Student: The target is a STAS domain-containing protein, with this sequence: MRHRPMASNDQLQRNGDTLAVSGVLDRAAVTDLWPRALAQLAGARTLDLSGVQRLDSAGVAMLAELAARLRSNGNGTVVGKASGLDELCAAYRLSPSLDFQA

The starting minibinder is: DEIEKLAKEIRKLIKEVKKAIKKVKNKELKKEAKEKIKEVEGEFDDALKVKNPQTPGELQIIIAQLKLYLKFAKASQ

Folding the sequences together gives this model.
């Protein structure tokens, strides 16, 4: 379909044990990505955020939930720094690993 | 049925977030928290009006947002 929007798998890449998330993570994108993100998270050990270019509160919520599910699967880690995430983490009192700060 | 279950959880979480926001003392953090909850209430209403195969996923994201806002509101007290 040549008129399909560019909402392909470009925003999610599974490389071995690493699930990489990239691009713009707003509510529309997150709603589209969510089922694929859950499917691709299975067996992953690392969530890589370095490719995330922009996100809003829906994006933070998806990443935090993916990180939480990753940790429940075992020794999961979050790496990379999403553009704009520092400001949102400060606003939500989250650590760089998308967890609570004391 | 799945949608109804998720909607019930969302309504419960909204009540919890609003209750926690009332206890926030910092004016700017309280205002920010109120804006966040208003936005997600609109998103919830929209998701229920336009039901499609993606609606359960949309509601799951709203639940994740509300859990985050609850943590924010409690940490801001």
């Amino acid at each position: 379909m040549r008129h399909r929007p560019m909402a392909s798998n470009d925003q999610l890449q599974r490389n071995g044990d690493t699930l990489a998330v990239s691009g713009v993570l707003d509510r529309a994108a997150v709603t589209d990505l969510w089922p694929r993100a859950l499917a691709q998270l299975a067996g992953a050990r690392t969530l890589d955020l370095s490719g995330v270019q922009r996100l809003d509160s829906a994006g933070v919520a998806m990443l935090a939930e993916l990180a939480a599910r990753l940790r429940s699967n075992g020794n999961g880690t979050v790496v990379g720094k999403a553009s704009g995430l520092d400001e949102l983490c400060a606003a939500y009192r989250l650590s760089p690993s998308l967890d609570f700060q004391a | 049925d799945e949608i109804e279950k998720l909607a019930k959880e969302i309504r419960k979480l909204i009540k919890e977030v609003k209750k926690a926001i009332k206890k926030v003392k910092n004016k700017e953090l309280k205002k920010e928290a109120k804006e966040k909850i208003k936005e997600v209430e609109g998103e919830f209403d929209d998701a229920l009006k336009v039901k499609n195969p993606q609606t359960p996923g949309e509601l799951q994201i709203i639940i994740a947002q509300l859990k985050l806002y609850l943590k924010f509101a409690k940490a801001s007290q």

Tutor: Every structure and outcome here is a computed prediction, and none is a laboratory measurement.

Student: What do Leu48→Met, Ala64→Phe and Gln65→Met together do to the binder's predicted affinity?

Tutor: They raise it, and this design becomes the reference. On binder helix 3, Ala64 touches only target Ala61, whereas Phe64 also reaches Val30, Trp34, Met62 and Glu65. Met65 trades glutamine's hydrogen bond to target Ser57 for packing against it. Position 48, on helix 2, makes no steady contact either way. Burying more nonpolar surface plausibly helps, but no single mutation can be credited.

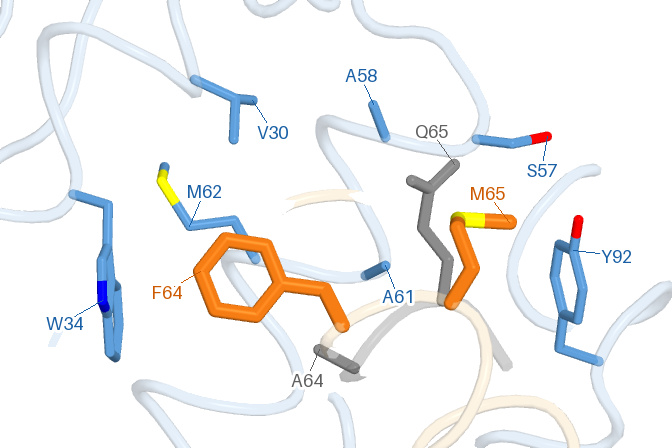
Gln65→Met and Ala64→Phe near target Val30, Trp34, Ser57, Ala61 and Met62, with old side chains gray, new ones orange and target residues blue. Only one of the repeated predictions is pictured each time, with dashes for its possible hydrogen bonds; the text counts only contacts that most of the models share.

Student: Does Leu68→Ala retain, exceed or fall short of the reference's predicted binding?

Tutor: It falls far short. Leu68, on helix 3, nestles against target Ala61, Tyr92 and Leu94. With alanine, the model finds no reliable placement for the binder, which suggests that a methyl group is too small to fill this hydrophobic site.

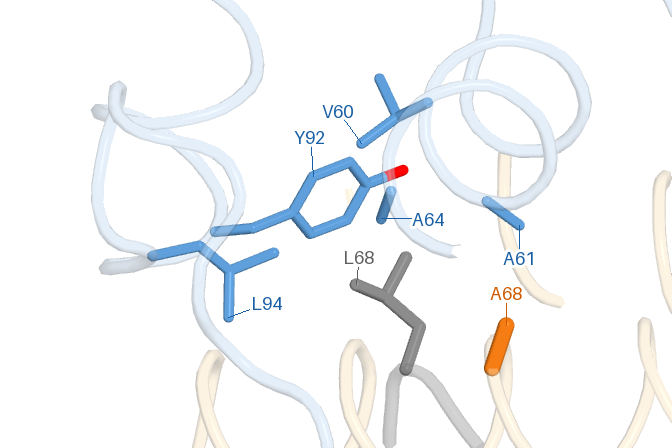
Leu68→Ala beside target Ala61, Tyr92 and Leu94.

Student: How should Lys71→Glu rank in predicted binding?

Tutor: Level with the reference, so we keep lysine. Both side chains lie against target Phe100 from helix 3. Since reversing the charge matters so little, that contact probably relies on the carbon stretch they share.

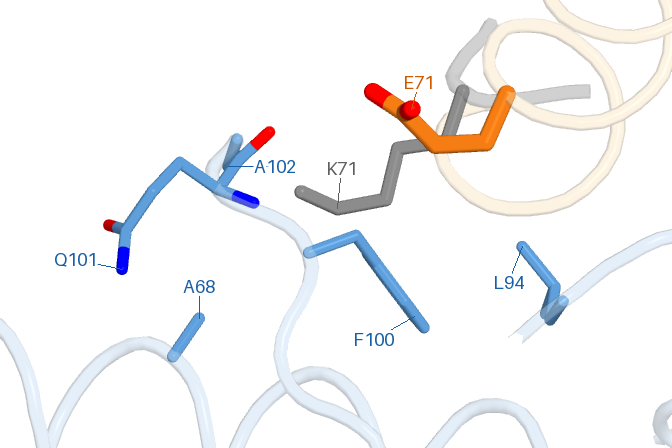
Lys71→Glu near target Phe100, Gln101 and Ala102.

Student: I'm curious whether Tyr69→Trp is predicted to hold the target more firmly.

Tutor: No, just about as firmly, and tyrosine stays. Either ring at this helix 3 position rests on target Tyr92, and the larger one finds no new partner.

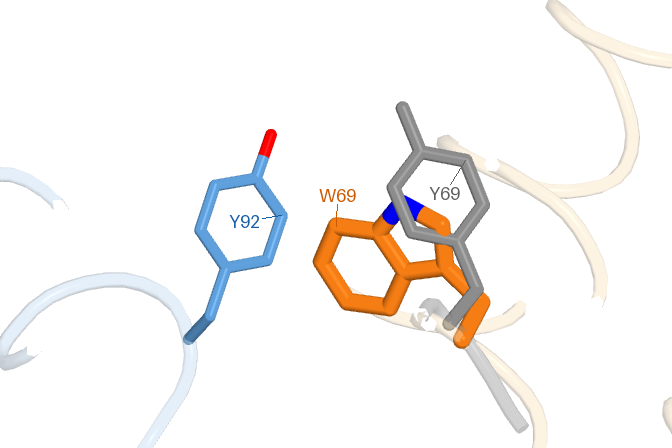
Tyr69→Trp beside target Tyr92.

Student: What is the net effect of Leu68→Ser on modelled binding?

Tutor: A large net loss. As with alanine, leucine's contacts with target Ala61, Tyr92 and Leu94 give way to a complex the model cannot settle on. Serine is both short and polar, a poor match for such oily surroundings.

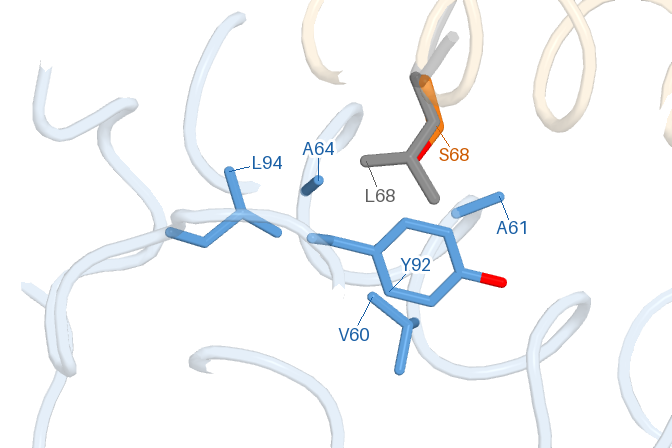
Leu68→Ser beside target Ala61, Tyr92 and Leu94.

Student: Is Glu43→Leu worth pursuing for binding?

Tutor: Yes, it is predicted to bind better and becomes the reference. Glu43, on helix 2, forms a salt bridge with target Arg27, while leucine packs against that arginine instead. Binder Met65 also picks up target Ala58, though binder Gln60, Ile61 and Phe64 give up some packing. An exposed salt bridge often earns little because water competes for both charges, so covering arginine's carbon chain may be worth more.

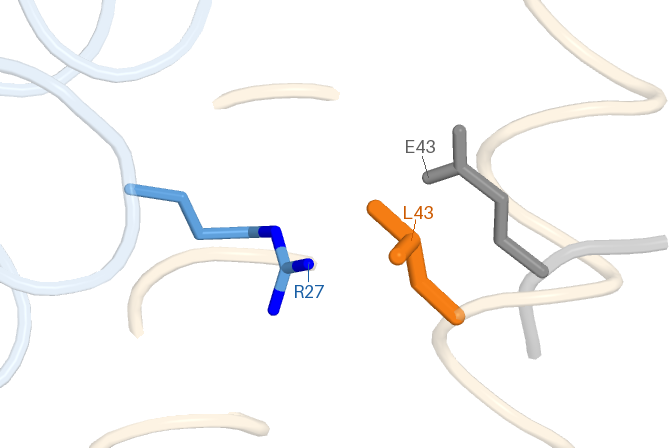
Glu43→Leu beside target Arg27.

Student: What does Gly57→Ser do to the expected affinity?

Tutor: It raises it, so we carry serine forward. Gly57, on helix 3, only grazes target Thr31. Serine hydrogen-bonds to the Thr31 backbone and sits against both Thr31 and Pro35. Nearby, binder Gln54 gains contact with Thr31 and Gln60 with Trp34, while binder Ile61 shifts from Thr31 to Met62. A small hydroxyl-bearing side chain seems to suit this close approach.

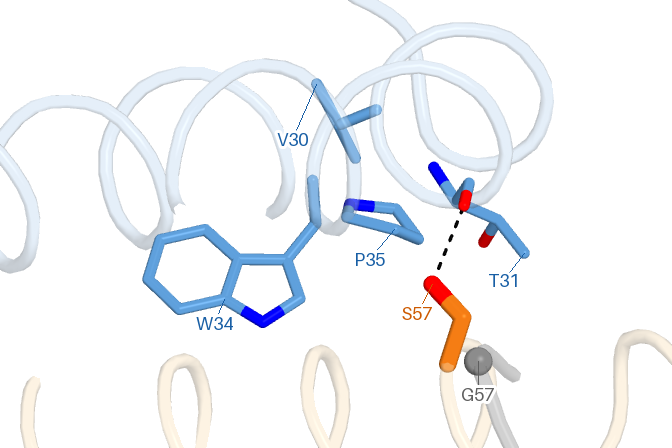
Gly57→Ser near target Thr31, Trp34 and Pro35.

Student: Does Ile61→Phe keep, beat or fall short of the reference's computed binding?

Tutor: It falls short by a wide margin. Ile61, on helix 3, fits against target Val30, Trp34 and Met62. Phenylalanine keeps Val30 and Trp34 but loses Met62, and binder Gln54 and Glu58 come away from target Thr31. A new salt bridge from binder Glu39 to target Arg27 does not make up for it. The ring may be too bulky, prying this part of the helix away.

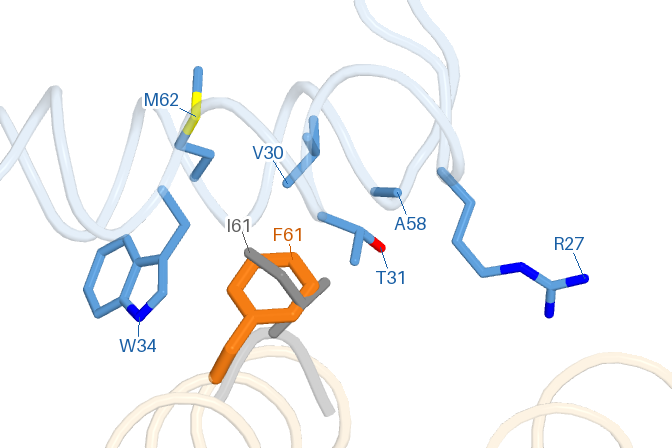
Ile61→Phe among target Val30, Thr31, Trp34 and Met62.

Student: Where does Phe72→Lys rank in predicted binding?

Tutor: Level with the reference, which keeps Phe72. This helix 3 ring lies on target Tyr92 and Arg93. Lysine lies along Ala91 and Tyr92 and hydrogen-bonds to the Ala91 backbone, while binder Lys36 and Leu68 lose some packing. The gains and losses may simply cancel.

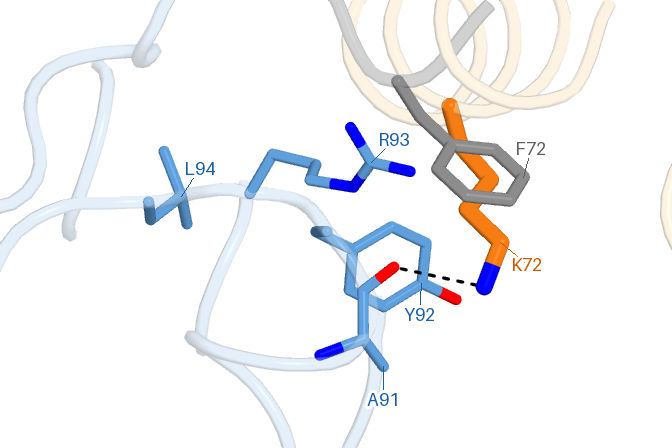
Phe72→Lys near target Ala91, Tyr92 and Arg93.

Student: Would Lys71→Asn leave the target bound more firmly in the model?

Tutor: Yes, more firmly, making it the reference. Lys71 touches target Phe100 and hydrogen-bonds to the Gln101 backbone. Asparagine keeps Phe100 and bonds instead to the backbone of Tyr92, Arg93 and Ala102. Its short amide can both donate and accept hydrogen bonds, which probably suits the exposed backbone around these loops. Binder Lys67 also takes over from Leu68 in touching Phe100.

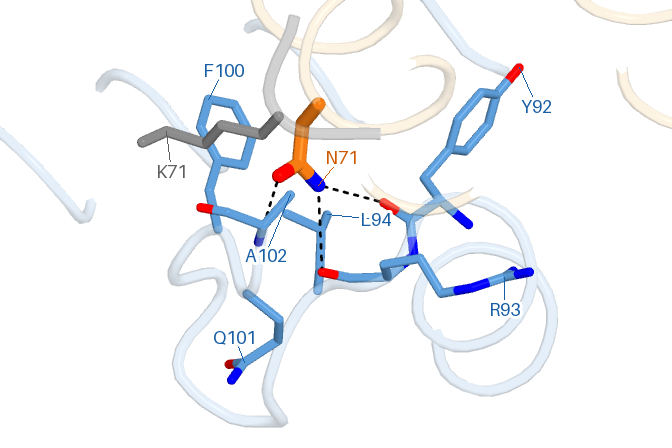
Lys71→Asn among target Tyr92, Arg93, Phe100, Gln101 and Ala102.

Student: What is the predicted net effect of Asn71→Asp?

Tutor: A net loss, so asparagine stays. Aspartate still touches target Phe100, but the backbone hydrogen bonds vanish, as does the bond from binder Tyr69 to target Ser57. Aspartate has nearly the same shape but no side-chain donor, which points to the amide as the useful feature.

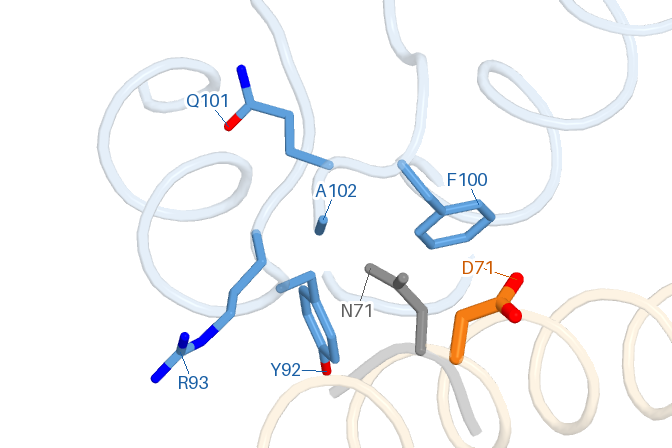
Asn71→Asp near target Tyr92, Arg93, Phe100 and Ala102.

Student: Do the predictions make Leu68→Tyr worth pursuing?

Tutor: No, it is expected to bind far worse. Leucine now contacts target Ser57, Ala61, Tyr92 and Leu94. Of these, tyrosine keeps only Leu94, and it reaches to target Ala64, hydrogen-bonding to its backbone. Binder Tyr69 loses its bond to target Ser57, and Asn71 its bond to Tyr92. Taken with alanine and serine, this suggests a site that needs a nonpolar side chain of about leucine's size.

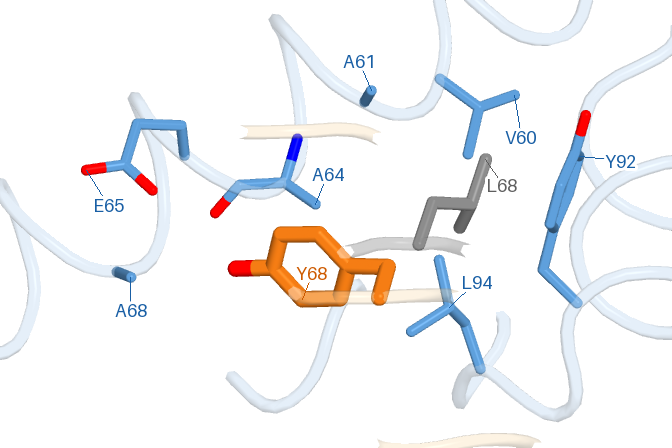
Leu68→Tyr among target Ala61, Ala64, Tyr92 and Leu94.

Student: What does Ala75→Lys do to predicted affinity?

Tutor: Nothing meaningful, so alanine remains. Near the end of helix 3, Ala75 touches target Arg93. Lysine keeps that contact and adds hydrogen bonds involving Arg93 and the Phe100 backbone, but binder Asn71 loses its bond to target Ala102 and Lys67 leaves Phe100. It looks like an even exchange.

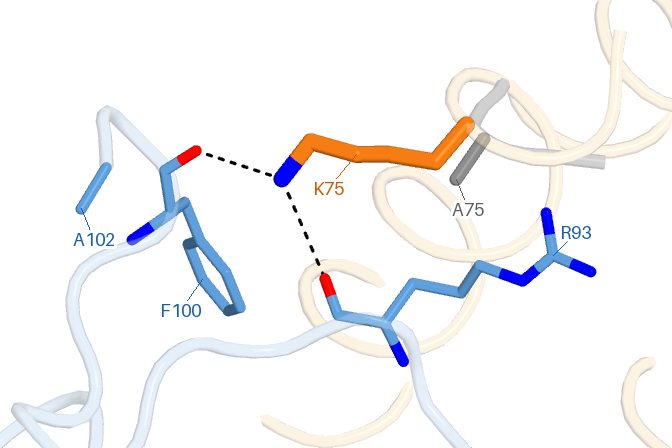
Ala75→Lys near target Arg93, Phe100 and Ala102.

Student: Does Asp46→Glu retain, exceed or fall short of the reference's modelled binding?

Tutor: It roughly retains it and is not adopted. Neither acid at this helix 2 position has a lasting contact with the target. Binder Leu68 and Tyr69 lose their contacts with target Ser57, with little apparent cost.

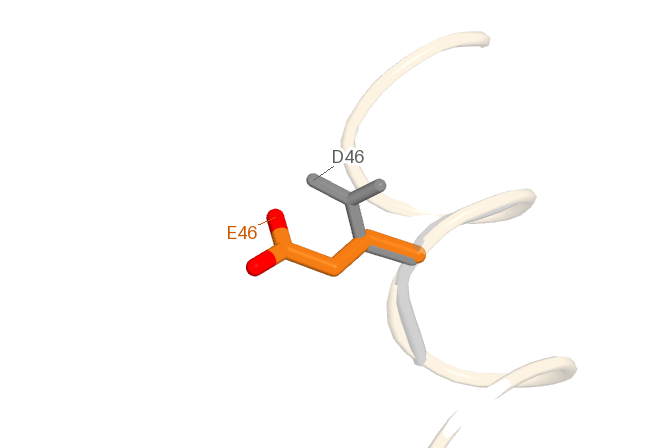
Asp46→Glu, with no target residue close enough to be drawn.

Student: How does Lys36→Glu rank for expected binding?

Tutor: Level with the reference, and lysine stays. Lys36 reaches from helix 2 to lie on target Tyr92, which glutamate scarcely brushes. Binder Asn71 meanwhile gains a bond to the target's Gln101 backbone. The lysine contact is probably peripheral.

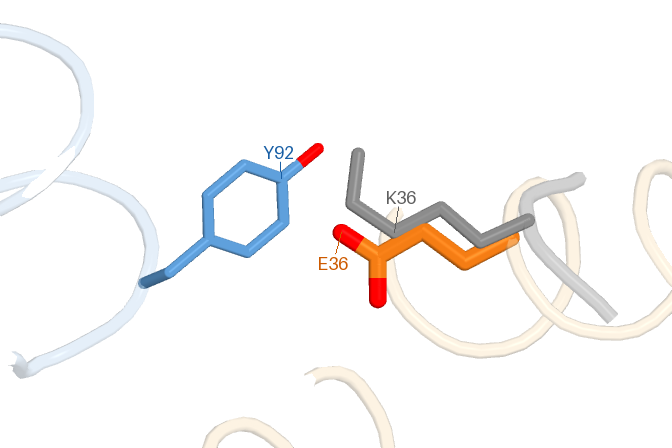
Lys36→Glu near target Tyr92.

Student: Are Ser57→Met, Lys67→Ile and Asn71→Trp together predicted to grip the target more firmly?

Tutor: No, far less firmly. All sit on helix 3. Met57 packs on target Thr31, Trp34 and Pro35 but lacks serine's hydrogen bond. Ile67 gives up lysine's contact with target Phe100 and hardly reaches Glu65. Trp71 still touches Phe100, but of asparagine's backbone partners it keeps only Arg93. Binder Gln54, Glu58 and Gln60 also lose their packing. Crowding and lost hydrogen bonds could both contribute, and the blame cannot be pinned on one mutation.

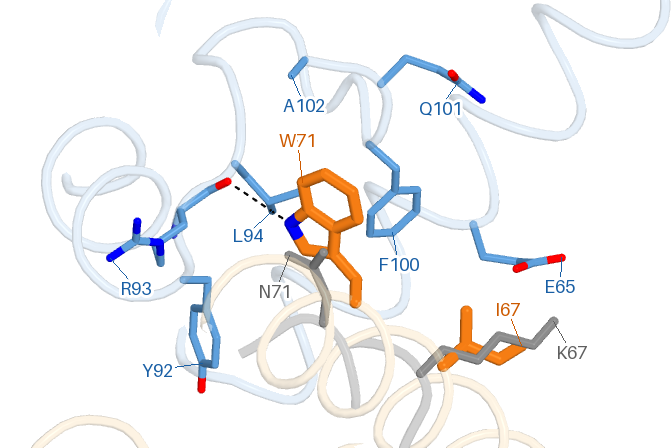
Asn71→Trp and Lys67→Ile near target Glu65, Tyr92, Arg93, Phe100 and Ala102.

Student: Which design is best overall?

Tutor: The one carrying Glu43→Leu, Leu48→Met, Gly57→Ser, Ala64→Phe, Gln65→Met and Lys71→Asn. It is predicted to bind far better than the starting design, with a confidently modelled interface. Its sequence is: DEIEKLAKEIRKLIKEVKKAIKKVKNKELKKEAKEKIKEVEGLFDDAMKVKNPQTPSELQIIIFMLKLYLNFAKASQ

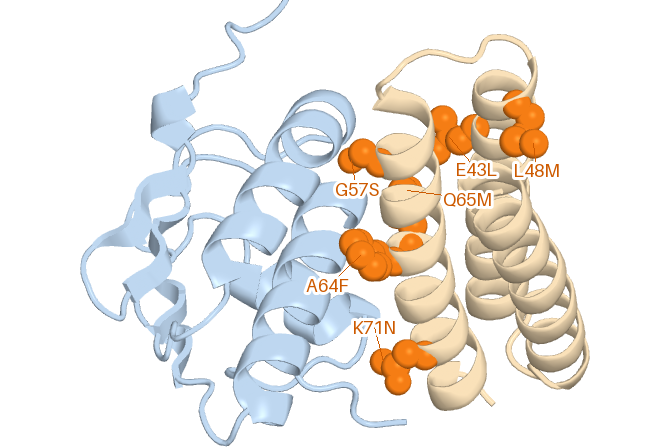
The final complex, with the target pale blue, the binder pale orange and the side chains that differ from the start as orange spheres.

Student: So what does this target want from a binder?

Tutor: The predictions favor a closely fitted hydrophobic face on binder helix 3. Leu68 sits against target Ala61, Tyr92 and Leu94, and Ile61 against Val30 and Met62, and both appear to need medium-sized aliphatic side chains. Phe64 and Met65 extend that face, though their benefit is seen only in combination with Met48.

Around this core, the predictions favor small, neutral side chains that hydrogen-bond to target backbone: binder Ser57 to Thr31, and Asn71 to Tyr92, Arg93 and Ala102. On helix 2, they prefer leucine at 43, packed against target Arg27, to a salt bridge. Binder positions 36, 46, 69, 72 and 75 tolerate the substitutions tried without gaining from them.

They argue against shrinking Leu68, putting an aromatic ring at 61 or 68, swapping the Asn71 amide for an acid, and combining larger residues at 57 and 71 with isoleucine at 67.